The starting design was a 92-residue minibinder modelled against an ArnR1-like winged helix-turn-helix domain-containing protein from Nitrososphaerota.

Target sequence: MKYRDRNEIIAQILESANGNRVRLTKIMYDVYLSHTLTKEYVRLLIEKGLIEYLDGERTFKTTVKGMNFLRIHDRVQGLIVGTPTWPRAQEKGSFL

Starting design: SDEEDFSEEDWAFARSVAENPEYNPEYFGDNYIMRYVSESGELISEDDLREMMDLLRENPGYKRVIILQRIGDKEYLYLVTANGYGIRELPQ

A model of the two together, with the target as the first chain:
């Protein structure tokens, strides 16, 4: 499988905004997504309560629910034999 | 074993969520869903399923882990809650 699934993209976004408040461009560069696609994911994550938007600062921060998603995702992948591990810094899409 | 007798409604819901290749946002809520193709040909062990039960108990806001696993020509649907798990082979 050469492409990240949606859960891995979500995990990378949540990790990018975990701990410190971040602007959209940091998420974009950490996850290697277009501006449009980054905004679409982040909007969904705000709607589902995994990331919060701090309007006065135009920054994002992963919520407790988002941190719980990360814990579940990382451990479930680690428990299942043969599950692909994805690098957080995505290589160019044609590499494999 | 800690196998749970989930209702047919529970299984139908889990299947509908797991089989959606686009991952519908309405099902994202309090579920973790994984689509998994096994290279080993092995089912997920009871010990691993119990560890997933522990994860759900420890992580509020998430009620279910749903896994669709393909092994050869067969597909298996897993449903895990804090209280139990189930494994069901799906028809071809």

The binder's first strand, second helix and nearby loops lay along a largely nonpolar target surface that included Phe69, Ile72, Val76, Leu79 and Ile80. Another binder loop reached toward target Arg6, Ile10 and Lys48. All structures and outcomes described here were computed, and none was tested experimentally. Each mutant was compared with the parent, the best design up to that point.

## Mutant 1: p.Tyr62Val

Binder Tyr62, in a loop, lay against target Lys65, Asn68, Phe69 and Ile72 and hydrogen-bonded to the Lys65 backbone. The substitution p.Tyr62Val weakened predicted binding. Valine retained only Phe69, and the binder shifted. The short side chain probably could not span the surface that the ring had covered.

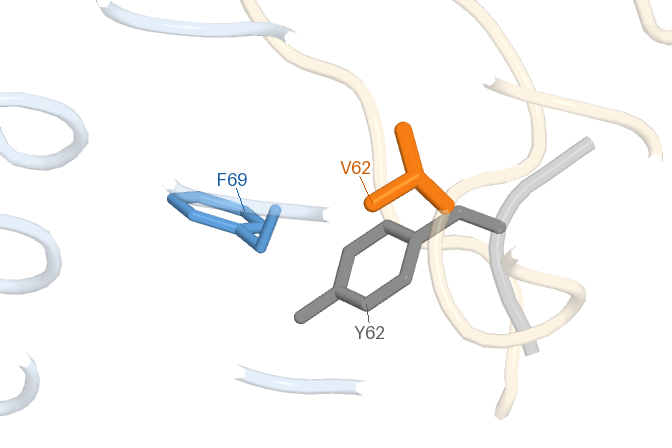
Binder p.Tyr62Val near target Phe69, with the old side chain gray, the new one orange and target residues blue. Dashes in these pictures mark polar contacts in a single prediction; only those that persist from model to model count as bonds in the text.

## Mutant 2: p.Ile33Pro

In the binder's first strand, Ile33 made a backbone hydrogen bond to target Asn7. Introducing p.Ile33Pro brought a decline in predicted binding. The new residue had no consistent target contact, and the pose changed. Proline lacks an amide hydrogen and restricts the backbone, either of which could have cost the bond.

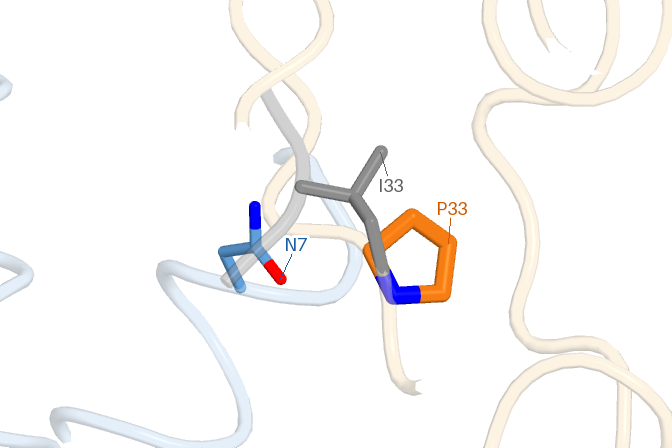
Binder p.Ile33Pro beside target Asn7.

## Mutant 3: p.Asn59Lys

Binder loop residue Asn59 rested on target Asn68 and Ile72. When p.Asn59Lys was introduced, the modelled complex was weaker. In a shifted pose, lysine kept Asn68, lost Ile72 and brought its positive charge close to target Arg71. Both repulsion and the extra length may have contributed.

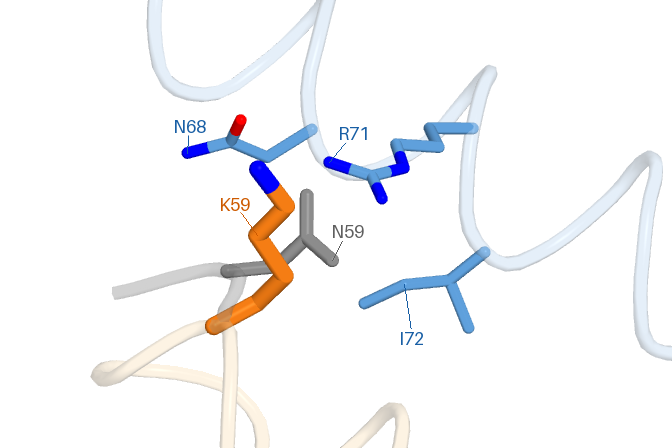
Binder p.Asn59Lys with target Asn68, Arg71 and Ile72.

## Mutant 4: p.Tyr62Glu

The parent still carried Tyr62, with its ring against target Phe69 and its neighbors. If p.Tyr62Glu were made, binding was expected to be poorer. Glutamate found no lasting contact, and the binder moved. Together with the valine result, this suggested that the site needed a broad ring, which neither a small nonpolar group nor a flexible acid supplied.

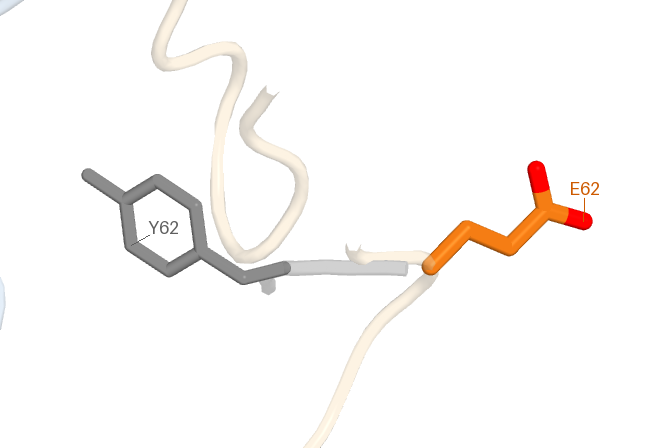
Binder p.Tyr62Glu, with no target residue close enough to be drawn.

## Mutant 5: p.Phe28Lys

From a binder loop, Phe28 reached target Ile10, Lys48, Leu50 and Phe69. The substitution p.Phe28Lys reduced predicted binding. Lysine did not settle on the target, and nearby binder Pro25 lost its contacts with target Leu44 and Lys48 as the pose changed. A positive charge was probably a poor replacement for a ring on this nonpolar patch with basic edges.

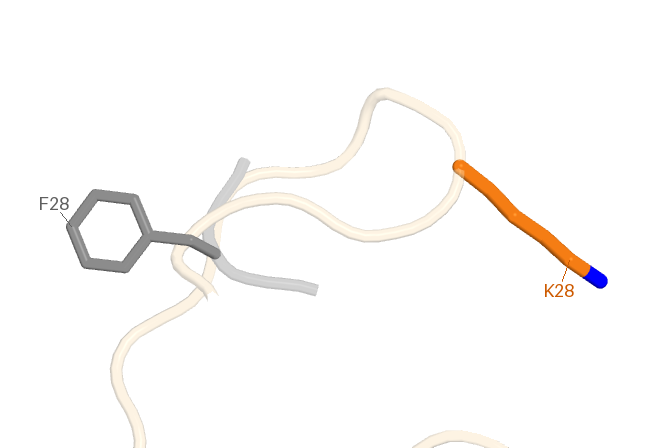
Binder p.Phe28Lys, with no target residue near enough to be shown.

## Mutant 6: p.Phe28Tyr

The same Phe28, nestled by target Ile10, Lys48, Leu50 and Phe69, next received a hydroxyl group. Introducing p.Phe28Tyr produced no appreciable shift in predicted binding. Tyrosine kept Ile10 and touched target Arg6 in place of the others, while binder Asn59 gained a hydrogen bond to target Arg71. Retaining an aromatic ring seemed to matter more than its exact partners. The parent kept phenylalanine.

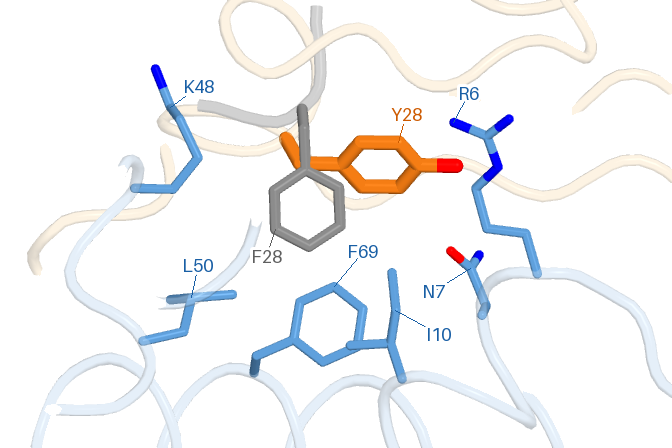
Binder p.Phe28Tyr among target Arg6, Asn7, Ile10, Lys48, Leu50 and Phe69.

## Mutant 7: p.Glu22Tyr

Binder loop residue Glu22 formed a salt bridge with target Arg6. When p.Glu22Tyr was introduced, the predicted strength of the complex was essentially no different. Tyrosine only grazed Arg6, so the bridge had apparently contributed little, as is common for ion pairs exposed to water. The substitution was not retained.

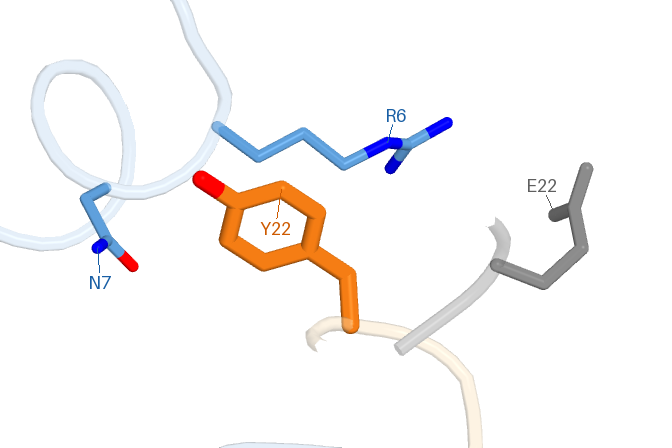
Binder p.Glu22Tyr near target Arg6 and Asn7.

## Mutant 8: p.Glu51Leu

On the binder's second helix, Glu51 formed a salt bridge with target Arg75 and leaned on Leu79. With p.Glu51Leu, the model indicated that binding was likely to be poorer. Leucine preserved the Leu79 contact but could not pair with the arginine. The pose shifted, and binder Tyr32 lost its hold on target Phe69, Ile72 and His73. This salt bridge may therefore have helped to position the binder.

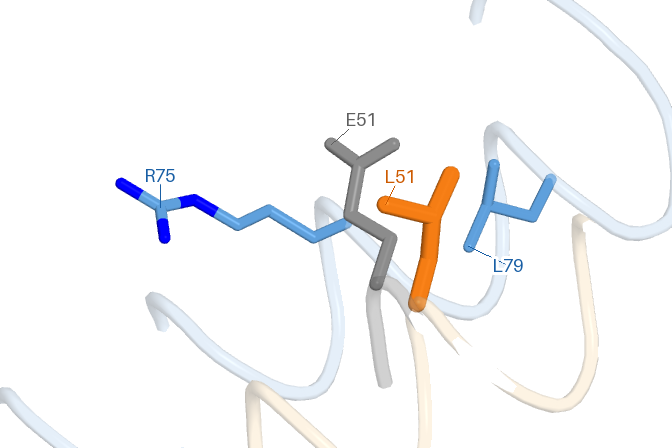
Binder p.Glu51Leu with target Arg75 and Leu79.

## Mutant 9: p.Tyr32Ser

Tyr32, in the binder's first strand, covered target Phe69, Ile72, His73 and Val76 and hydrogen-bonded to His73. The substitution p.Tyr32Ser weakened computed binding. Serine made no persistent contact, presumably because its hydroxyl lacked the reach and surface of a ring. Binder Met34 moved onto part of the vacated patch but evidently did not compensate.

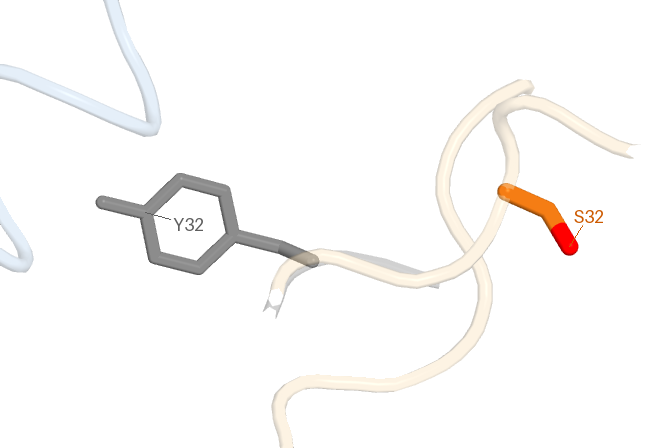
Binder p.Tyr32Ser, with no target residue within drawing range.

## Mutant 10: p.Leu55Phe

Leu55, on the binder's second helix, lay against target Arg75. Introducing p.Leu55Phe gave a steep decline in predicted binding. The ring met target Ile72 instead, and in the altered pose binder Phe28 lost target Leu50 and Phe69, while binder Met34 lost target Ile80. Although still nonpolar, phenylalanine was probably too bulky for the space.

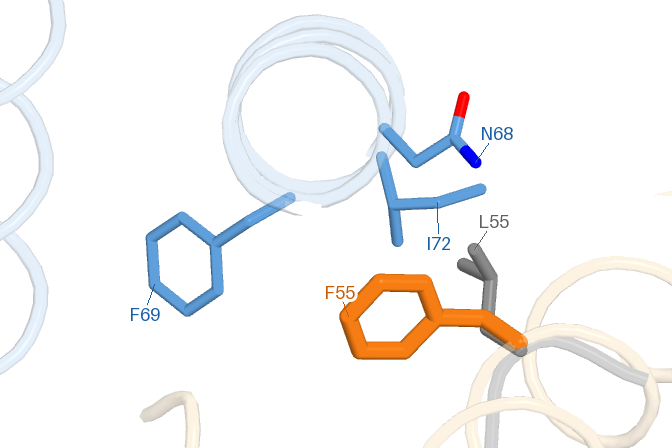
Binder p.Leu55Phe with target Asn68, Phe69 and Ile72.

## Mutant 11: p.Asn59Trp

Binder Asn59 remained in the parent, touching target Asn68 and Ile72. When p.Asn59Trp was introduced, the modelled complex was much weaker. Tryptophan touched only Asn68, and the binder was displaced. Lysine had also lost Ile72, so the simplest inference was that this position favored a compact side chain, whatever the charge.

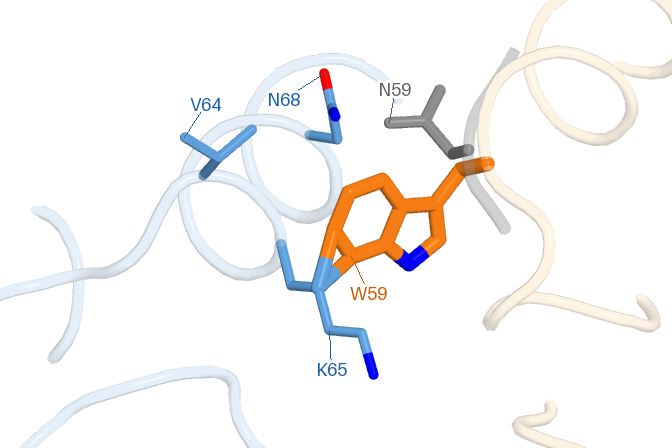
Binder p.Asn59Trp with target Val64, Lys65 and Asn68.

## Mutant 12: p.Asp48Ala

Asp48, on the binder's second helix, contacted target Leu79. If p.Asp48Ala were made, binding was expected to be better, and this mutant became the parent. Alanine kept the Leu79 contact, and in a shifted pose binder Tyr36 gained a hydrogen bond to target His73. Similar rearrangements had accompanied poorer mutants, so they did not explain the gain. More plausibly, alanine removed a charge from beside a nonpolar residue and suited the helix better.

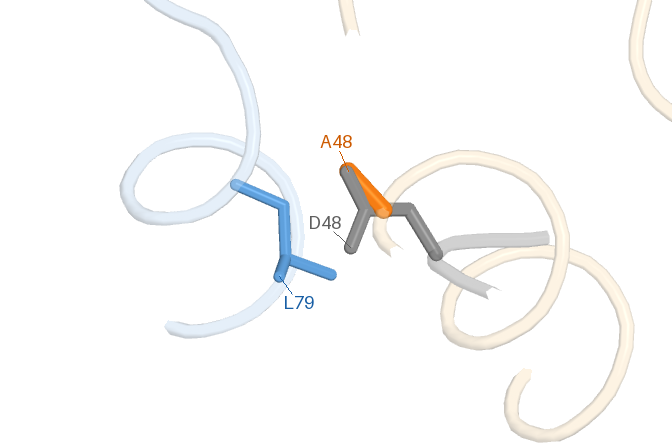
Binder p.Asp48Ala against target Leu79.

## Mutant 13: p.Glu39Lys

In the new parent, binder loop residue Glu39 shared a backbone hydrogen bond with target Gly82. The substitution p.Glu39Lys improved predicted binding and was carried forward alongside Ala48. The backbone bond moved to target Val81, and lysine lay against Val81 and Gly82. As the binder resettled, the backbones of its Pro25 and Gly29 bonded to target Lys48 and Lys65, respectively. Lysine formed no salt bridge, so the benefit may have come from its hydrocarbon stem and the adjusted pose.

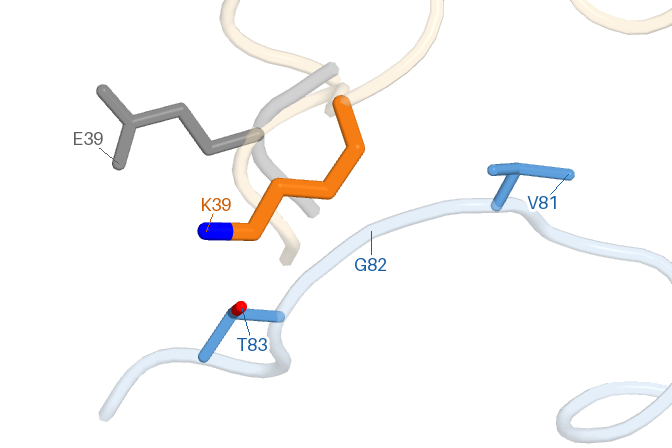
Binder p.Glu39Lys near target Val81, Gly82 and Thr83.

## Mutant 14: p.Arg35Trp

In this parent, Arg35 in the binder's first strand paired backbone to backbone with target Thr85 and rested on Trp86 and Pro87. Introducing p.Arg35Trp led to a large fall in predicted binding. Those contacts gave way to a backbone hydrogen bond with target Asn7, and binder Met34 lost target Gln77 and Ile80. The wide, rigid indole probably disrupted a strand pairing that flexible arginine had allowed.

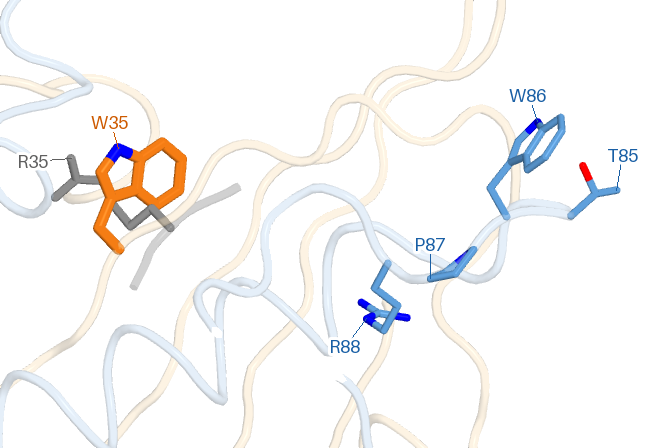
Binder p.Arg35Trp with target Thr85, Trp86, Pro87 and Arg88.

## Mutant 15: p.Glu51Met

Binder Glu51 still bridged to target Arg75 and touched Leu79. When p.Glu51Met was introduced, the complex was predicted to be weaker. Methionine, like leucine, kept only Leu79, and the pose changed. The similar result from two nonpolar replacements pointed to the negative charge as the useful feature.

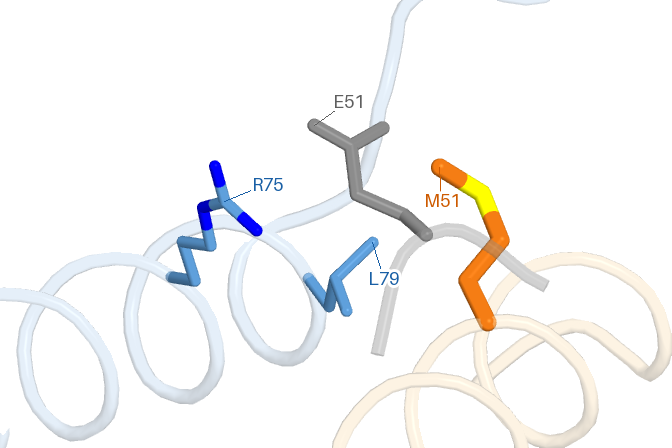
Binder p.Glu51Met beside target Arg75 and Leu79.

## Mutant 16: p.Met52Glu

Met52, on the binder's second helix, sat against target Val76 and Leu79. With p.Met52Glu, binding was expected to be far poorer. Glutamate merely brushed these residues and target Arg75, and the shifted binder lost the pairing between its Arg35 and target Thr85. Placing a carboxylate on a nonpolar surface was probably costly, even with an arginine nearby.

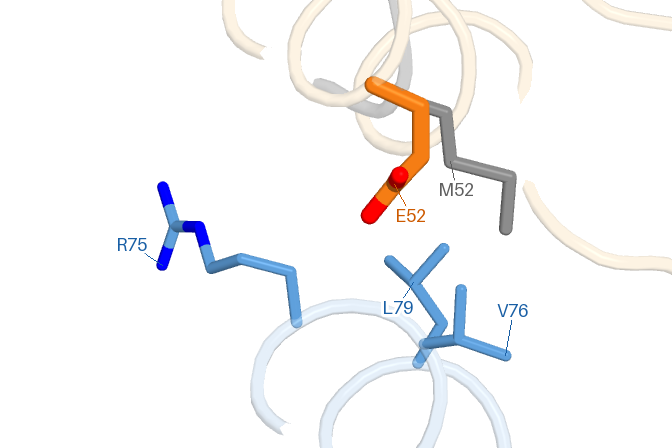
Binder p.Met52Glu with target Arg75, Val76 and Leu79.

## What the predictions favored

The best design was mutant 13, which carried p.Asp48Ala and p.Glu39Lys. Its interface was modelled with confidence, and it was predicted to bind better than the starting design.

Final design: SDEEDFSEEDWAFARSVAENPEYNPEYFGDNYIMRYVSKSGELISEDALREMMDLLRENPGYKRVIILQRIGDKEYLYLVTANGYGIRELPQ

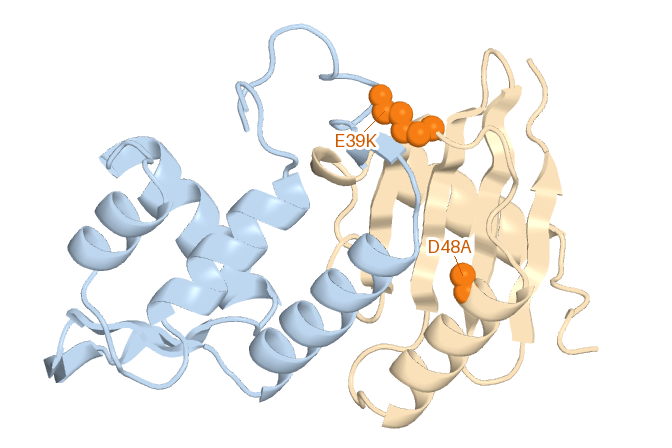
The final complex, with the target pale blue, the binder pale orange and the substituted side chains as orange spheres.

The predictions favored aromatic rings at binder positions 28, 32 and 62, gathered around target Phe69, with either phenylalanine or tyrosine acceptable at 28. On the binder's second helix, they favored alanine at 48 and methionine at 52 against target Leu79, glutamate at 51 opposite target Arg75, and leucine at 55. Asparagine suited binder position 59, whereas the salt bridge from position 22 appeared dispensable. Backbone hydrogen bonds completed the interface, joining binder Ile33 to target Asn7, and binder Arg35, Val37 and Lys39 to target Thr85, Thr83 and Val81.

The changes to avoid in the binder were loss of the aromatic rings, removal of the charge at 51, proline at 33 and lysine at 59. The largest predicted penalties came from bulky rings at 35, 55 or 59 and from an acid at 52.